The nanobody covers a patch of strands and adjoining loops on a DUF5018 domain-containing protein from Echinicola. This surface mixes acidic side chains, exposed backbone and small hydrophobic areas.

Target sequence: MLLSACLQSGLEELPAFEEADITNFRFEYRWINEEGNYPQLNVQGLETLTEVDATSGTVTCVVKVPNASQDFPESIRSQVALSELVGFADISNASTIQPTDGAPVLGQLADFSQGPYEYEITAANGNKKVWILEIAGFEK

Starting nanobody: EVQLVESGGGLVQAGGSLRLSCAASGSISGIKAMGWYRQAPGKQRVVVASIWVDGRIYYSNSVKGRFTISRDNAKNTVYLQMNSLKPEDTAVYYCWLRLPGRGNYWGQGTQVTVSS

Computed backbone of the complex, before any changes:
Amino acid sequence: MLLSACLQSGLEELPAFEEADITNFRFEYRWINEEGNYPQLNVQGLETLTEVDATSGTVTCVVKVPNASQDFPESIRSQVALSELVGFADISNASTIQPTDGAPVLGQLADFSQGPYEYEITAANGNKKVWILEIAGFEK
Amino acid sequence: EVQLVESGGGLVQAGGSLRLSCAASGSISGIKAMGWYRQAPGKQRVVVASIWVDGRIYYSNSVKGRFTISRDNAKNTVYLQMNSLKPEDTAVYYCWLRLPGRGNYWGQGTQVTVSS
Repeated sequence: MLLSACLQSGLEELPAFEEADITNFRFEYRWINEEGNYPQLNVQGLETLTEVDATSGTVTCVVKVPNASQDFPESIRSQVALSELVGFADISNASTIQPTDGAPVLGQLADFSQGPYEYEITAANGNKKVWILEIAGFEK
Repeated sequence: EVQLVESGGGLVQAGGSLRLSCAASGSISGIKAMGWYRQAPGKQRVVVASIWVDGRIYYSNSVKGRFTISRDNAKNTVYLQMNSLKPEDTAVYYCWLRLPGRGNYWGQGTQVTVSS
């Protein structure tokens, strides 16, 4: 009997999330330590003041490089530049993000010094929204 | 073969005003956005204001309420009206435009110096 298949096919799908928003944006500086037999990756998160304007679809970041420390020495800190960062975005539940129009790929080393940049967010329901990333400050 | 020509920079006393202009020419069909960045000595180049083809306008917090960006689409020209200038506004101001699939293009920069 195929009633269970008909019942499943007759179930109304729940509405998919409509939001296609960026809710946060942050940066890391990464460098290779070559003192061992193999290069070792080191990571320093940067302090980011992020302003999100969903009406304009703009994310604005002021990036601050933390003070030097034992794990982040001044010789490395002095090299930090927007041209060599890894960027990350927090986005709406069940949405996806992709760089568009030549924007830096997130999650890997990229050049953020030539902004502004565009990222397209696709909501779970298929809605699309283009967001603009702007860097308004870089403090070392 | 994209050319951006800035004008309108100079020396001004605090509280004064300047109007920057930037004309785009060359292979510029389909301009997606135009705007202004600035670079103070020893600092990175950062956004001041931008105007996008879909009508979006952005201002950095440091200039909101004092600066106004506008665009003349027929002339492919962007303007920055800078009022209530402060010494902190001293920088080289770069005109900027974005073309679809080609990224960002920059002018040569114009110096703005605000004396106290």

All structures and binding changes here are computed predictions, not experimental observations. Residues are numbered sequentially along each chain, without an antibody scheme.

At the start, binder K32 and R98 form salt bridges with target D101 and E118. Binder Y37, W52 and W96 gather around target P116, while binder Y37 and S50 hydrogen-bond to target E134. Each step makes one or more swaps in the reference, the best design so far.

## Step 1: L99D

L99D is predicted to be harmful. This CDR3 leucine has no steady contact with the target, yet the variant cannot be placed reliably. Lost contacts do not explain this, though added negative charge may be unwelcome near an acidic surface.

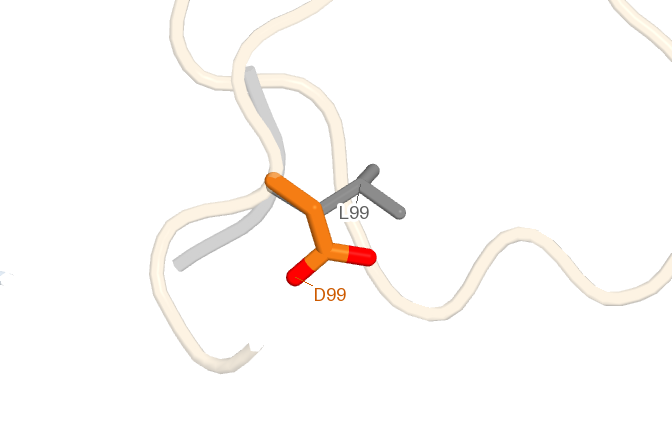
L99D overlaid on the reference pose, old side chain gray and new orange; target residues, blue elsewhere, are too distant to draw. Throughout, dashed lines are the polar contacts of just the one model drawn; only those that persist from model to model count as bonds in the text.

## Step 2: W52P+W96R+P100M

With W52P+W96R+P100M, the nanobody is expected to be a weaker binder. Both tryptophans rest against target P116 in the reference, while binder P100 only grazes target D101. The variant has no dependable pose, plausibly because two aromatic surfaces disappear together.

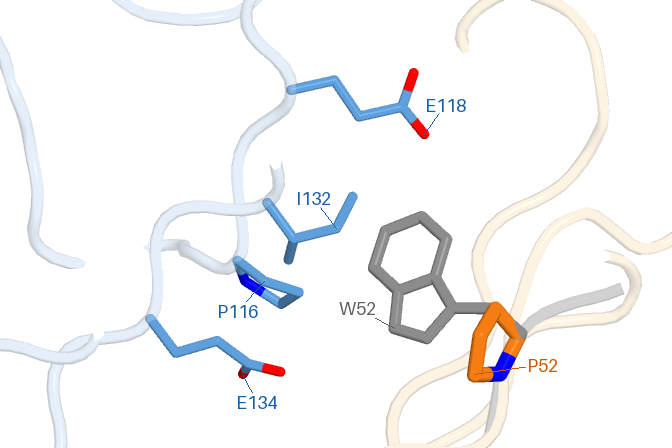
W52P on the reference pose, with target P116, E118, I132 and E134.

## Step 3: Y58R+R98N+P100H

Y58R+R98N+P100H is predicted to be deleterious. It removes a tyrosine that hydrogen-bonds to target T60 and an arginine that pairs with target D101 and E118. Neutral asparagine cannot form salt bridges, but the new placement is uncertain and no single swap can be blamed.

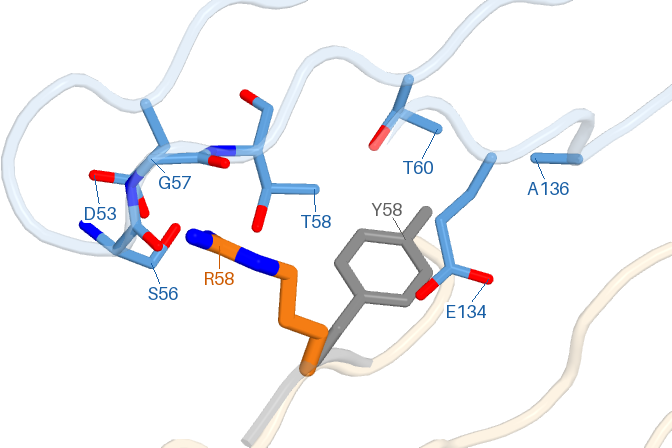
Y58R on the reference pose, near target T58, T60 and E134.

## Step 4: K32Y+W52N+R98L+N104R

The combination K32Y+W52N+R98L+N104R is predicted to be harmful. Target D101 and E118 lose both positive partners, and target P116 loses a tryptophan. The binder's new R104 apparently cannot compensate, and no trustworthy complex emerges.

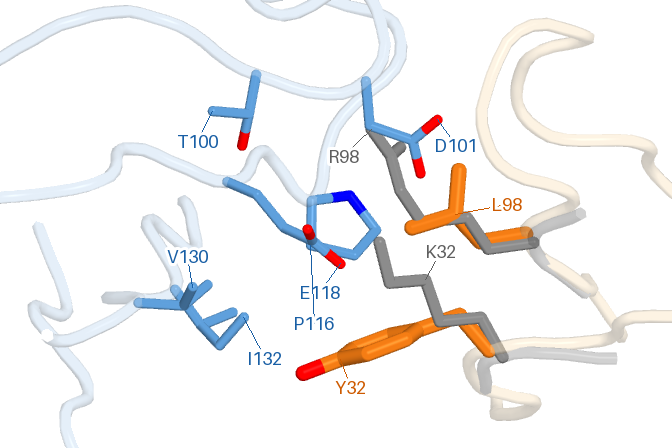
K32Y and R98L on the reference pose, near target D101, P116 and E118.

## Step 5: R98V

R98V alone is expected to give a weaker binder. Besides its salt bridges, the arginine hydrogen-bonds to the backbone of target D101 and P116. Valine's short, nonpolar side chain can do neither, and the pose becomes uncertain. This suggests that the position needs reach and positive charge.

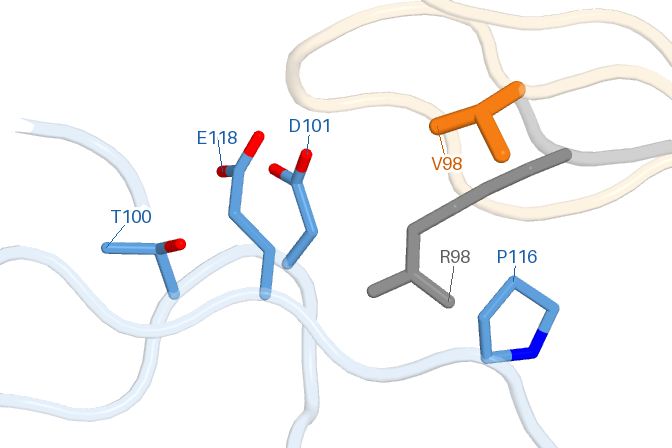
R98V with target T100, D101, P116 and E118.

## Step 6: R56W

R56W, in CDR2, is predicted to be deleterious. The arginine donates hydrogen bonds to the backbone of target S56 and V130 and lies against target I132. A rigid indole with one donor probably cannot reproduce that arrangement, and the variant finds no convincing placement.

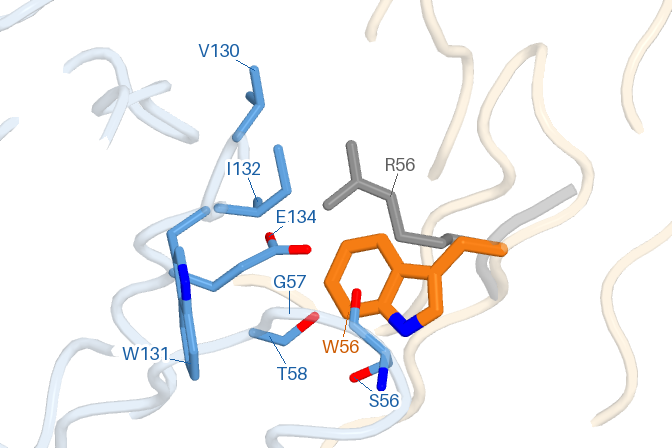
R56W on the reference pose, near target S56, V130 and I132.

## Step 7: A33G

A33G is predicted to be strongly beneficial and becomes the reference. Neither residue makes steady contact with the target. Elsewhere, binder Q44 gains contacts with target A81 and L82, and binder R98 settles against target E118, while binder W52, R56 and Y58 each give up a contact. Glycine may let CDR1 and its neighbours adjust, but the contacts do not clearly explain so large a gain.

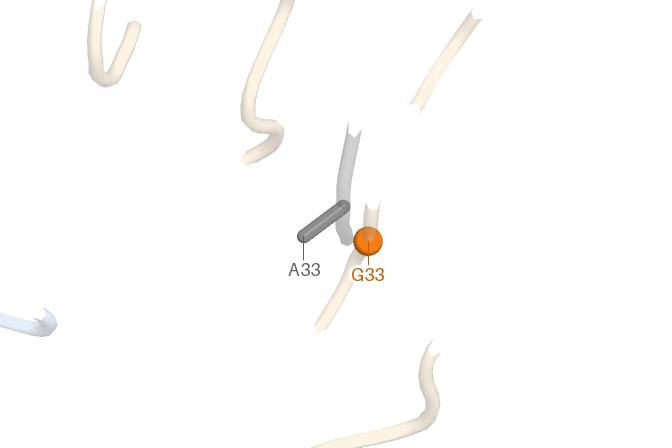
A33G, with no target residue near enough to draw.

## Step 8: K32R+S50Q+Y58I+G101E

With K32R+S50Q+Y58I+G101E, the design is expected to be a much stronger binder, and all four swaps carry forward. Binder R32 keeps both salt bridges and leans on target D101, and binder Q50 preserves the hydrogen bond to target E134. Binder I58 only brushes the surface, whereas the tyrosine rested on target T60.

Binder E101 retains a backbone hydrogen bond to target D101, despite bringing like charges close. The whole pose also shifts, so the gain cannot be assigned to one swap.

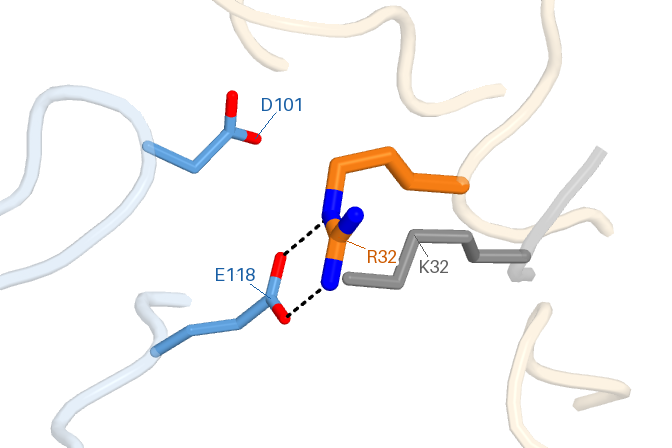
K32R with target D101 and E118.

## Step 9: R98N+L99Q+E101P+N104M

R98N+L99Q+E101P+N104M is predicted to be very harmful. CDR3 loses the charge of R98 and the side-chain amide of N104, a residue that hydrogen-bonds to the backbone of target Q114, G115 and P116. Proline also lacks a backbone NH to donate. Any of these could explain why the pose is unresolved.

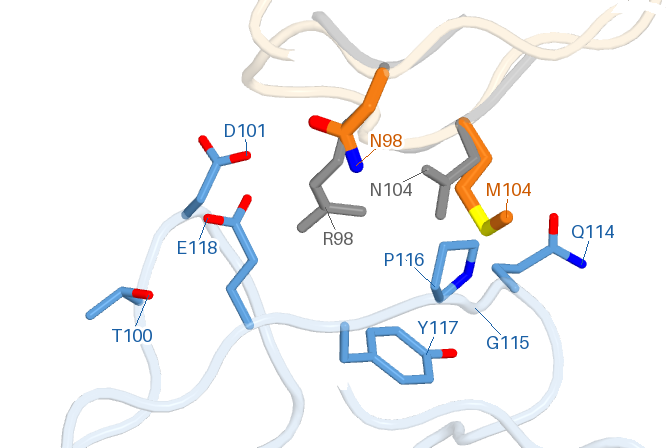
N104M and R98N on the reference pose, near target D101, Q114, G115, P116 and E118.

## Step 10: Q50S

Q50S is predicted to be neutral, so the reference keeps Q50. Both side chains hydrogen-bond to target E134, and other contacts trade off: binder Y37 regains target G115 while binder R32 loses target D101. Glutamine therefore seems unnecessary for the gain in step 8.

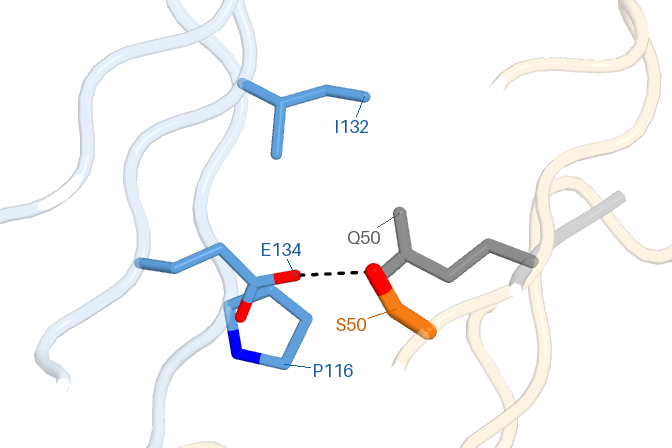
Q50S with target P116, I132 and E134.

## Step 11: R56E+W96Y+L99I+P100A

A much weaker binder is expected from R56E+W96Y+L99I+P100A. Glutamate cannot donate arginine's hydrogen bonds to the target backbone, and tyrosine offers target P116 a smaller ring. Binder L99 and P100 make only glancing contact, so the first two swaps are likelier causes, although there is no reliable pose to check.

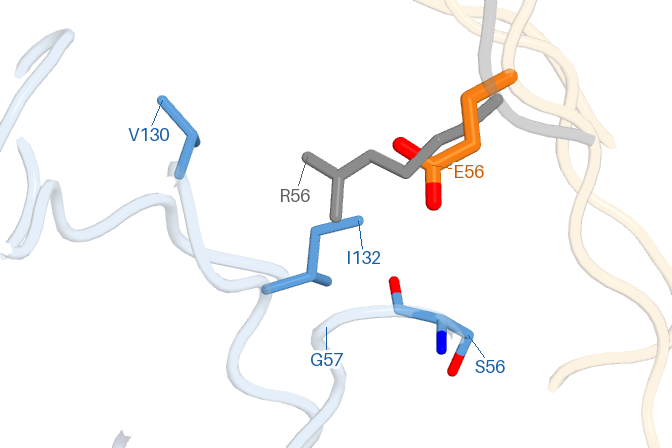
R56E on the reference pose, with target S56, G57, V130 and I132.

## Step 12: W52N+I58N+N104K

W52N+I58N+N104K is predicted to be strongly deleterious. In the reference, binder W52 spans target P116, E118 and I132, an area that small, polar asparagine is unlikely to cover. Lysine may also be too long to mimic the hydrogen bonds of binder N104. How the variant would dock is unclear.

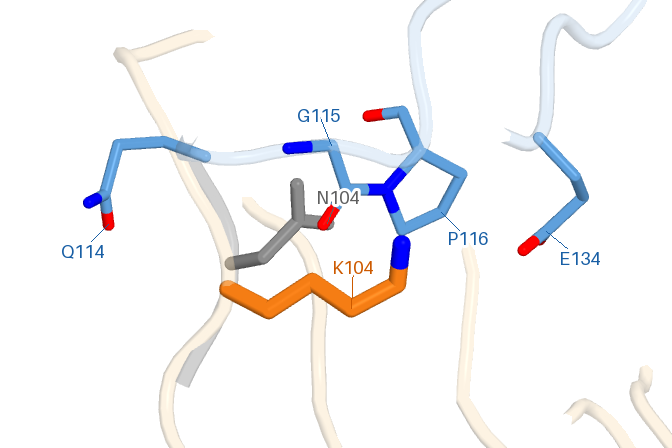
N104K on the reference pose, with target Q114, G115, P116 and E134.

## Step 13: R32Y+W96Y+N104H

Together, R32Y+W96Y+N104H are predicted to be very harmful. The first swap takes a positive partner from target D101 and E118, and the others alter two residues that touch target P116. No credible placement results, perhaps because charge pairing and fit suffer at once.

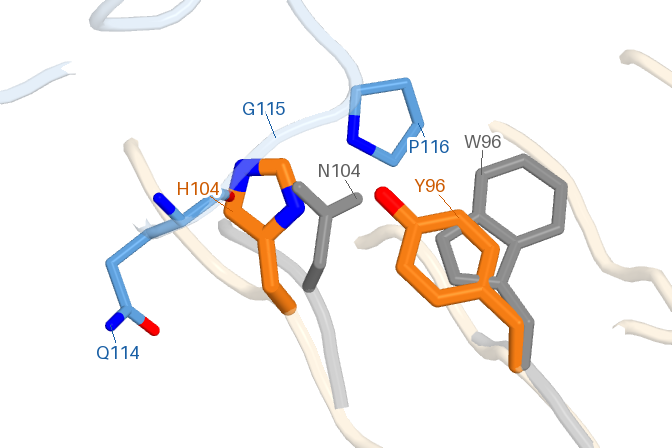
N104H and W96Y on the reference pose, with target Q114, G115 and P116.

## Step 14: R32K+Q50S+R98K

R32K+Q50S+R98K is predicted to be helpful and becomes the reference, restoring two starting residues. Both lysines form salt bridges with target D101 and E118, although K98 lacks arginine's hydrogen bonds to the target backbone. Binder S50 still bonds to target E134.

The pose shifts, bringing binder Q44 against target L82 and F138, and binder V46 against target A136. No swap earns sole credit, but charge at binder position 98 appears to matter more than arginine's extra bonds.

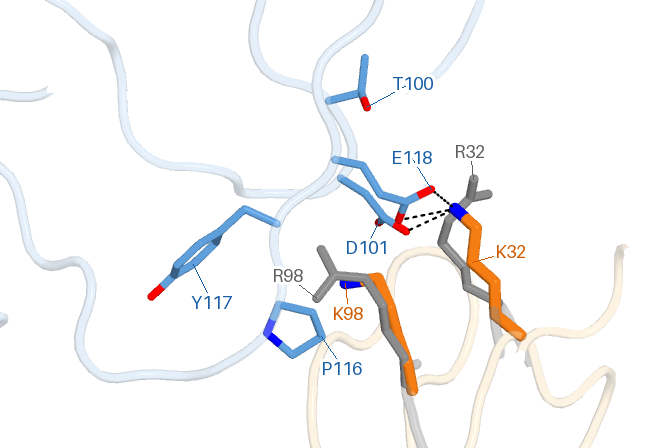
R98K and R32K near target D101, P116 and E118.

## Step 15: K32H+S50R+R56A

The variant K32H+S50R+R56A is expected to be a far weaker binder. Mostly uncharged histidine is a poor partner for target D101 and E118, and alanine cannot reach the backbone of target S56, G57 and V130. Arginine could pair with target E134 but may crowd the space serine occupies. With the pose in doubt, these remain inferences.

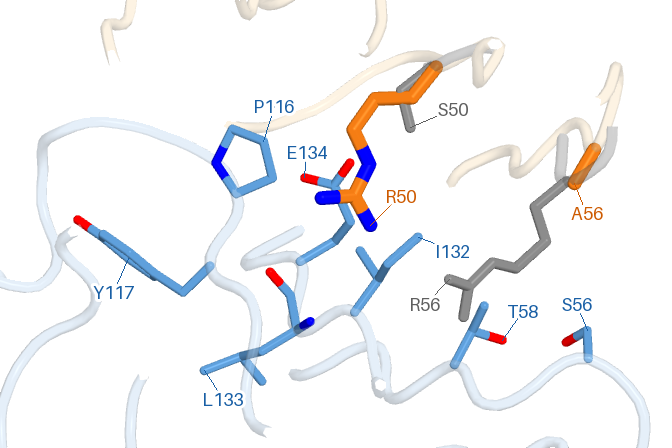
R56A and S50R on the reference pose, near target S56, I132 and E134.

## Step 16: W52R+R56L+W96F+P100R

W52R+R56L+W96F+P100R is predicted to be strongly deleterious. Binder R52 touches target I132 but loses target P116 and E118. Binder L56 keeps only a contact with target S56, without hydrogen bonds. Binder F96 still meets target P116 and binder R100 stays peripheral, so the CDR2 swaps are the likelier cause.

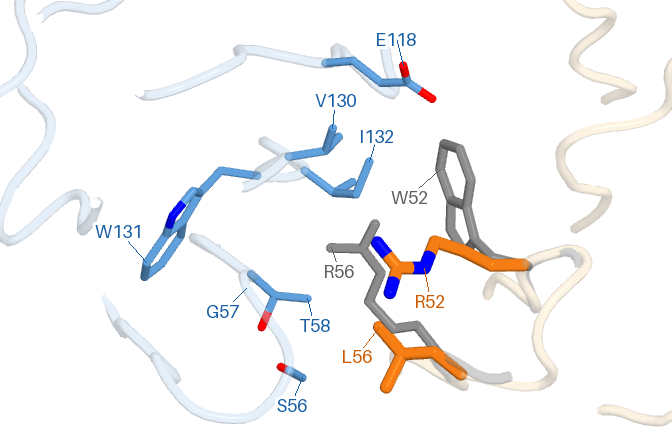
R56L and W52R near target S56, E118, V130 and I132.

## What this target wants

The best design comes from step 14. It carries A33G+Y58I+R98K+G101E and is expected to be a much stronger binder than the start.

Final nanobody: EVQLVESGGGLVQAGGSLRLSCAASGSISGIKGMGWYRQAPGKQRVVVASIWVDGRIIYSNSVKGRFTISRDNAKNTVYLQMNSLKPEDTAVYYCWLKLPERGNYWGQGTQVTVSS

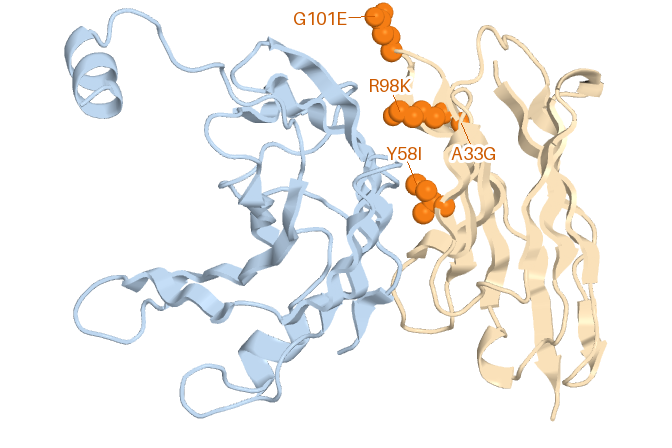
The final complex, target pale blue and binder pale orange, with side chains that differ from the start as orange spheres.

The predictions favor lysine or arginine at binder positions 32 and 98, facing target D101 and E118, and aromatic binder residues Y37, W52 and W96 around target P116. They also favor hydrogen-bond donors: binder R56 and N104 for exposed target backbone, and serine or glutamine at binder position 50 for target E134. The framework contributes too, with binder V47 pairing backbone to backbone with target I135, though no swap tests this.

Glycine at binder position 33 is the only gain traced to a single swap; binder I58, K98 and E101 arrive in combinations. The predictions argue most directly against L99D, R98V and R56W. Combined swaps further warn against stripping the binder of its positive partners for the acidic patch, or replacing its W52, R56, W96 or N104.